Biochemist: Which surface does this nanobody cover? The target is a putative protein-glutamate methylesterase/protein-glutamine glutaminase from Leptospira interrogans.

Target: MNYEAIVIGVSAGGINAMKTILPTLPTQFGIPIVIVQHIGARSDGEWFRILEKLCNIKIKEAEEKEEIKSGMVYVAPPNYHLLIEKDKTFSFSIGERVNFSRPSIDVLFETASEVYEDKLIGVILTGANSDGAQGLKKIKENGGLAVVQDPLTAEIALMPRSAIEATSVDYVLSLEKIAELFIRLDQNNLEQR

Starting nanobody: EVQLVESGGRLVRTGGSLRLSCAASGFSIRNYAMGWFRQAPGKEREVVAAIDKLGLFTWHADSVKGRFTISRDNAKNTVYLQMNSLKPEDTAVYYCAALIFYGDGPFLAKYWGQGTQVTVSS

Structural biologist: It covers the target's strand residues L145 and Y171 to L173, nearby loops, and a helix bearing E180, L181, R184 and L185. Numbering is sequential along each chain, with no antibody scheme. All structures and outcomes here are computed predictions, not measurements.

Biochemist: In the binder's CDR2, L54 rests against target Y3 and L145. Is L54F enhancing, neutral or detrimental?

Structural biologist: Neutral, by prediction. The ring also reaches target M1, Y171 and L185, but the added contacts bring no evident benefit. The start remains the running best.

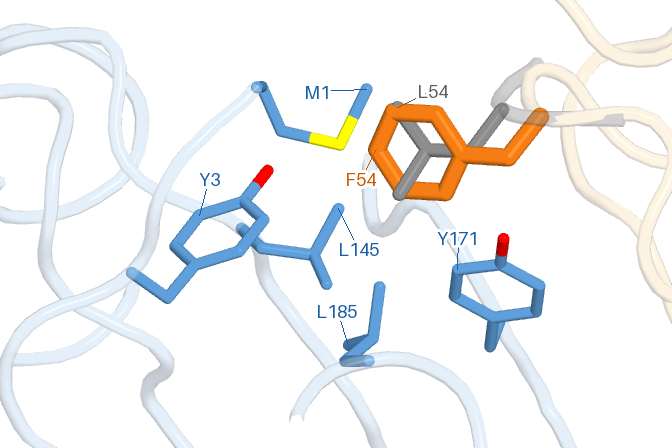
L54F near target M1, Y3, L145, Y171 and L185, with the old side chain gray, the new one orange and target residues blue. Dashes in these pictures mark polar contacts in a single prediction; the text goes by what most predictions agree on, which may be fewer bonds.

Biochemist: Binder F57, also in CDR2, lies against target E180, L181 and R184. Which binds more tightly, F57W or the running best?

Structural biologist: The running best is predicted to. Tryptophan hydrogen-bonds to E180 and adds target Y171 and L173, but leaves R184. The larger ring may fit the helix less well.

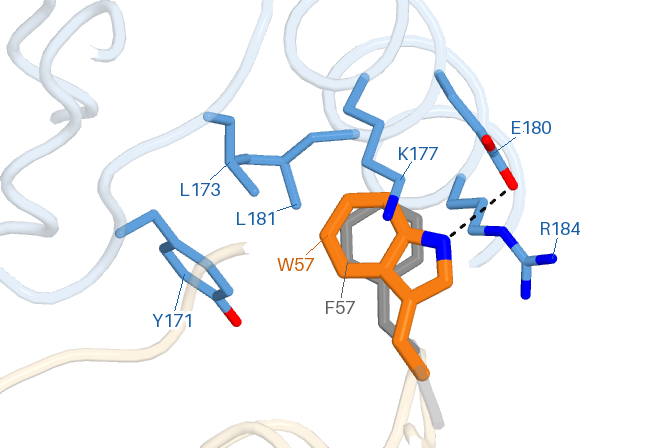
F57W with target Y171, L173, E180, L181 and R184.

Biochemist: CDR2's K53 touches target L145, forms a salt bridge with D170 and sits near K140. True or false: K53R would favor binding.

Structural biologist: False; predicted binding hardly changes. Arginine keeps both the salt bridge and the like-charged neighbor, probably preserving the balance. Lysine stays.

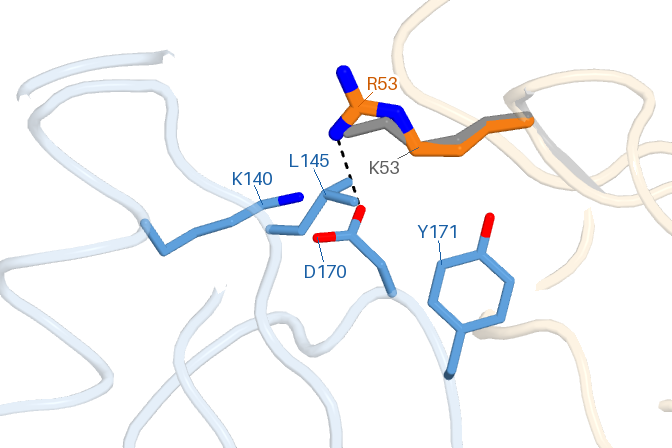
K53R with target K140, L145, D170 and Y171.

Biochemist: CDR2's D52 hydrogen-bonds to target Y171, while binder L54 meets Y3 and L145, and F57 the helix. Does a variant with D52F, L54W and F57D outperform the running best?

Structural biologist: No, it is predicted to do far worse, with no reliable placement on the target. Losing the hydrogen bond, adding bulk and exchanging a ring for a charge could all contribute.

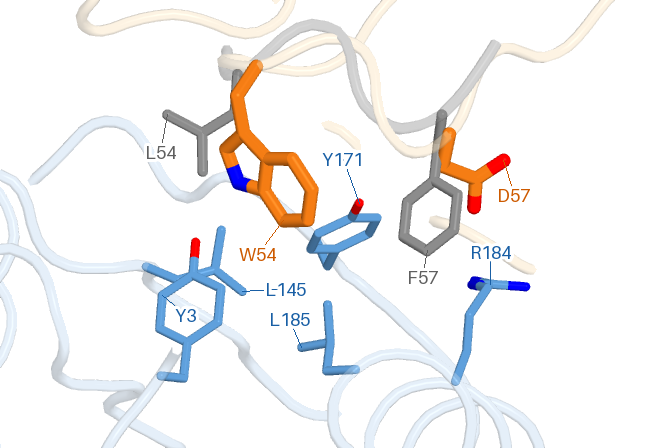
L54W and F57D, with the old binder laid onto the new pose, near target Y3, L145, Y171, R184 and L185.

Biochemist: CDR2's L56 lies against target R184 and L185, with a backbone hydrogen bond to R184. Binder F57 shares that helix, and CDR3's F101 covers target V169 and V172. I'm curious whether L56Y, F57T and F101A together hold the target more firmly.

Structural biologist: No, far less firmly in the prediction. Y56 adds target N188, but T57 has no stable contact, A101 only grazes the surface, and binder L54 leaves L145. Removing both phenyl rings plausibly costs packing, though the mutations' effects can't be separated.

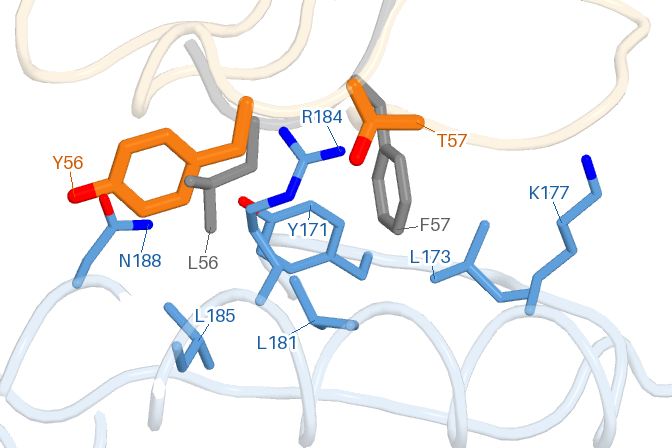
L56Y and F57T with target L181, R184, L185 and N188.

Biochemist: Would L54V, shortening the binder leucine against target Y3 and L145, tighten or loosen the grip?

Structural biologist: Loosen it greatly, as modelled. Valine loses both contacts and merely brushes target Y171. It is probably too short for this hydrophobic patch.

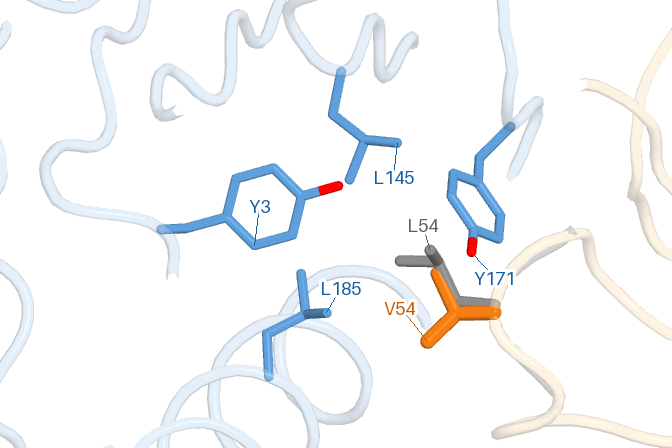
L54V with target Y3, L145, Y171 and L185.

Biochemist: How would you classify F101Y, where the binder's ring covers target V169 and V172?

Structural biologist: Slightly enhancing for predicted affinity, so it becomes the running best. Tyrosine keeps those contacts and adds target D170. Its hydroxyl may suit that polar edge, although no new hydrogen bond appears.

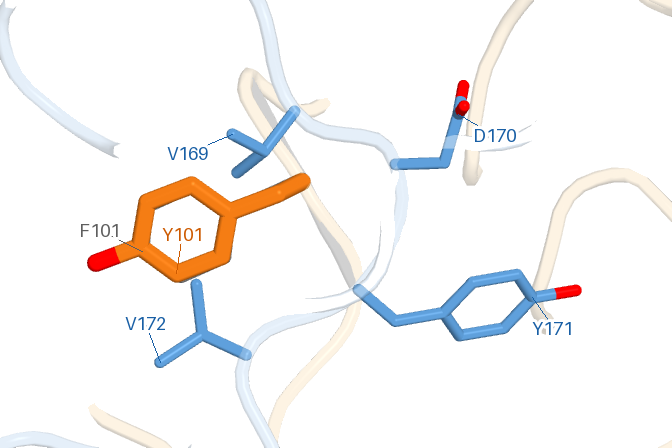
F101Y with target V169, D170, Y171 and V172.

Biochemist: L56M replaces the binder leucine against target R184 and L185. Does this variant or the running best bind more tightly?

Structural biologist: Neither; the predictions look equivalent, and leucine stays. Methionine retains the R184 contacts and trades L185 for target L181 and N188, while binder Y101 loses D170. One flexible hydrophobic side chain seems able to replace another here.

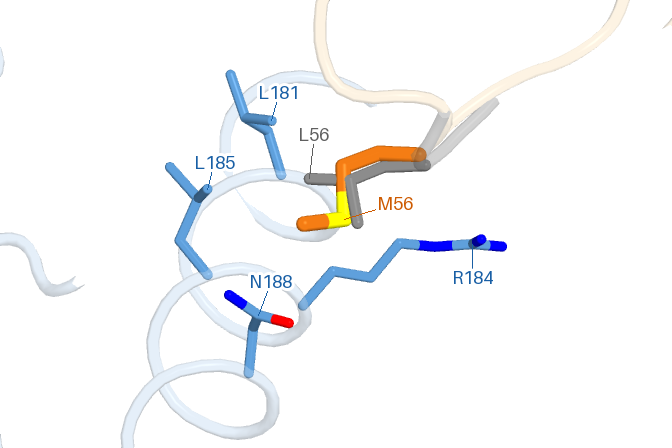
L56M with target L181, R184, L185 and N188.

Biochemist: In the running best, L54 touches target L145, and L56 and F57 line the helix. True or false: L54D, L56W and F57L together would favor binding.

Structural biologist: False; they are expected to disfavor it strongly. No dependable pose emerges, so contacts can't explain it. A charge beside hydrophobic L145 is one suspect.

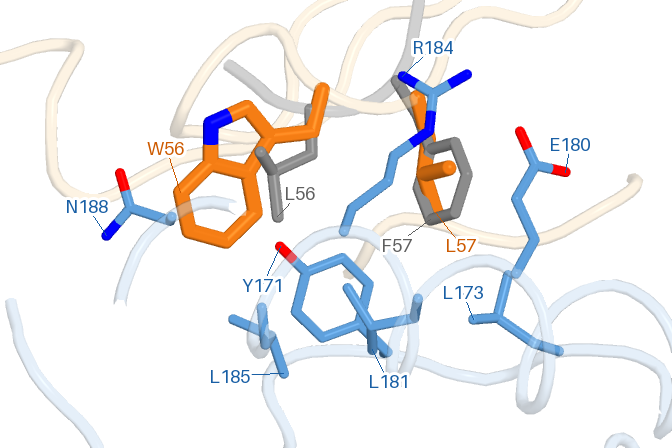
F57L and L56W with target E180, L181, R184, L185 and N188.

Biochemist: CDR3's Y102 lies over target Y171 and L173, and its backbone hydrogen-bonds to those of D170 and V172. Is it correct that Y102V outperforms the running best?

Structural biologist: No, its predicted binding is far weaker. Valine keeps Y171 and the V172 bond but loses L173 and the D170 bond. Binder L54, F57 and Y101 also shed contacts, although I100 gains target S168. The tyrosine may help seat both loops.

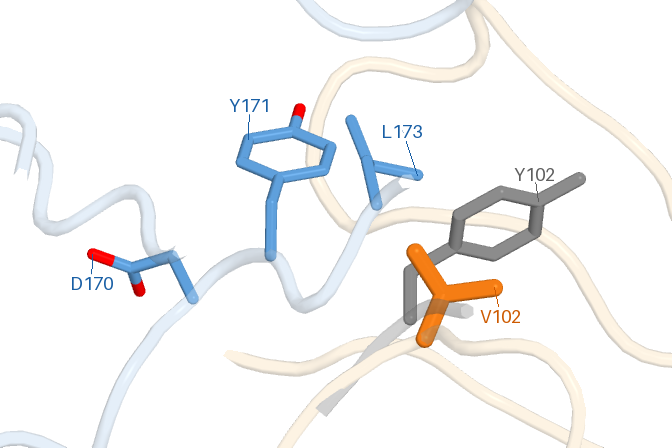
Y102V with target D170, Y171 and L173.

Biochemist: I wonder whether L54M, at the binder's contact with target L145, leaves the target more firmly bound.

Structural biologist: No, less firmly, by prediction. Methionine keeps L145 and adds target Y3 and L185, but binder K53, L56 and Y101 each lose some packing. Accommodating it may shift the rest of the interface.

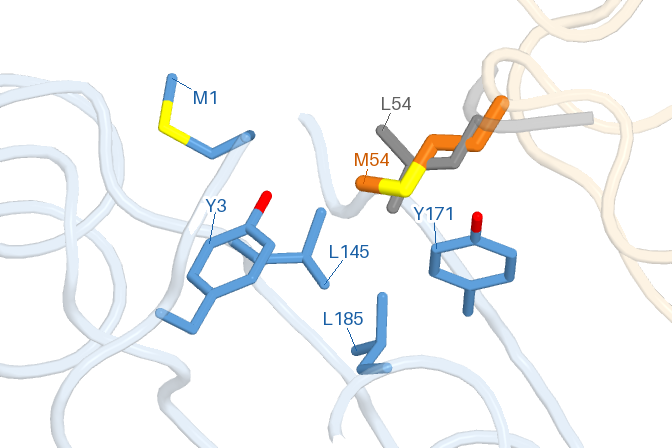
L54M with target M1, Y3, L145, Y171 and L185.

Biochemist: Binder D52 bonds to target Y171, while L56 and F57 cover the helix around R184. Would D52Y, L56D and F57R together tighten or loosen the grip?

Structural biologist: Loosen it sharply, the prediction says, leaving no trustworthy pose. Charges may be poor substitutes for hydrophobic packing on that helix, but no single mutation can be blamed.

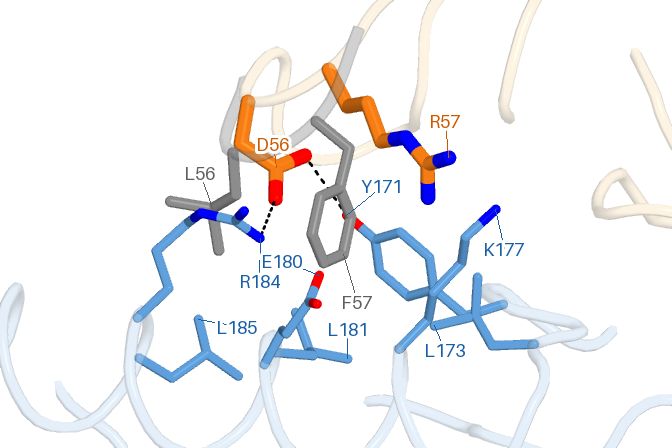
F57R and L56D with target E180, L181, R184 and L185.

Biochemist: Take L56E alone, replacing the binder leucine on target R184 and L185. Enhancing, neutral or detrimental?

Structural biologist: Detrimental to predicted affinity. Glutamate makes a salt bridge with R184 and a hydrogen bond to target N188, but gives up L185, and binder K53 and Y101 lose contacts. The new bonds probably don't repay the cost of stripping water from a charge.

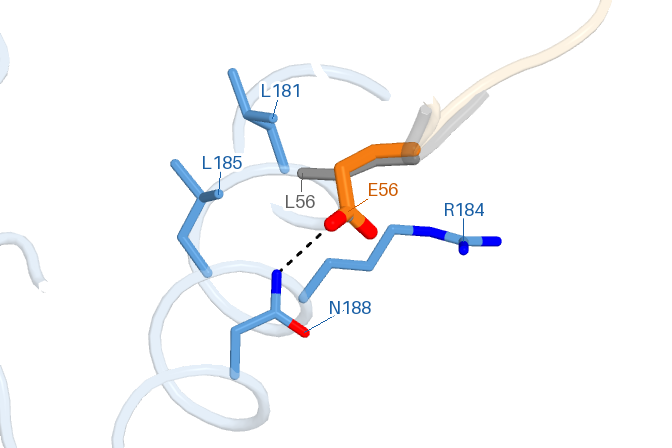
L56E with target L181, R184, L185 and N188.

Biochemist: In CDR3, I100 grazes target V169, D104 grazes V172 and K177, and G105 has no steady partner. Which binds more tightly, the running best or a variant with I100K, D104E and G105T?

Structural biologist: The variant is predicted to, and it becomes the running best. K100 and E104 still only skim the target, E104 now also near D150, and T105 has no lasting contact. These contacts don't explain the gain, and the credit belongs to the set.

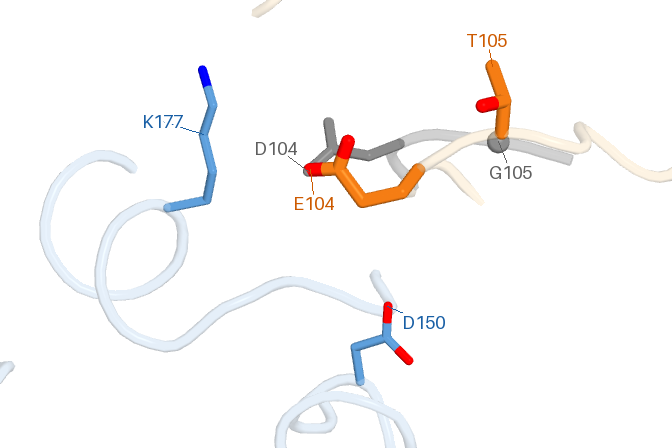
D104E and G105T with target D150 and K177.

Biochemist: CDR3's G103 lightly brushes target V172 and L173. True or false: G103S would favor binding.

Structural biologist: True, slightly, in the prediction, so it is kept. Serine settles against V172, while binder E104 now meets target K177 and hydrogen-bonds to the side chain and backbone of S174. Replacing flexible glycine may steady the loop.

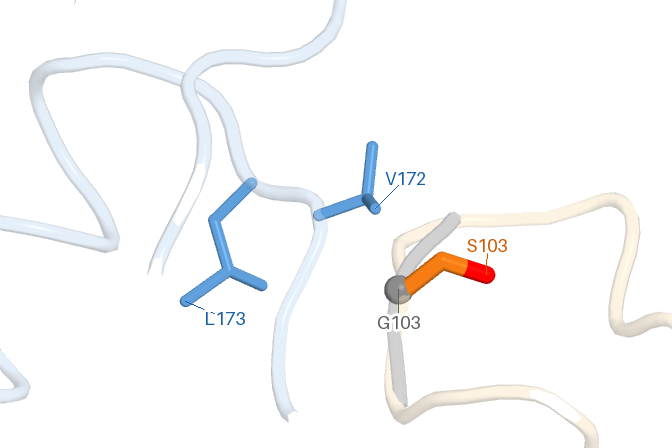
G103S with target V172 and L173.

Biochemist: Which design ranks highest overall?

Structural biologist: The one carrying I100K, F101Y, G103S, D104E and G105T. It is predicted to bind far better than the start, with a confidently modelled interface.

Its sequence: EVQLVESGGRLVRTGGSLRLSCAASGFSIRNYAMGWFRQAPGKEREVVAAIDKLGLFTWHADSVKGRFTISRDNAKNTVYLQMNSLKPEDTAVYYCAALKYYSETPFLAKYWGQGTQVTVSS

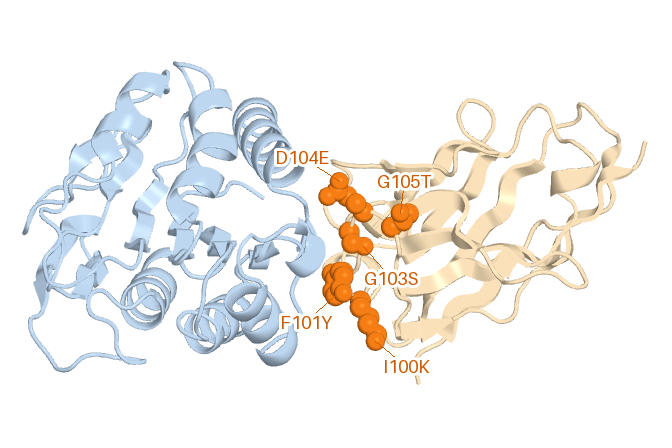
The whole final complex, with the target pale blue, the binder pale orange and side chains that differ from the start as orange spheres.

Biochemist: What does this target want from a binder?

Structural biologist: The predictions favor an aromatic CDR3 along target V169 to L173, with binder Y102 pairing backbones with that stretch and tyrosine slightly preferred at 101. Serine at 103 helps a little, perhaps by positioning E104 against target S174 and K177. K100, E104 and T105 are supported only as a group.

In CDR2, they favor leucine or phenylalanine at 54 against target L145, then leucine or methionine at 56 and phenylalanine at 57 against the helix. Lysine or arginine at 53 pairs with target D170. Binder D52 bonds to target Y171, though no variant changes it alone.

They disfavor valine at 54 or 102, methionine at 54, glutamate at 56, tryptophan at 57, and replacing several hydrophobic CDR2 residues at once. Extra contacts at one position seem to count for little when packing is lost around it.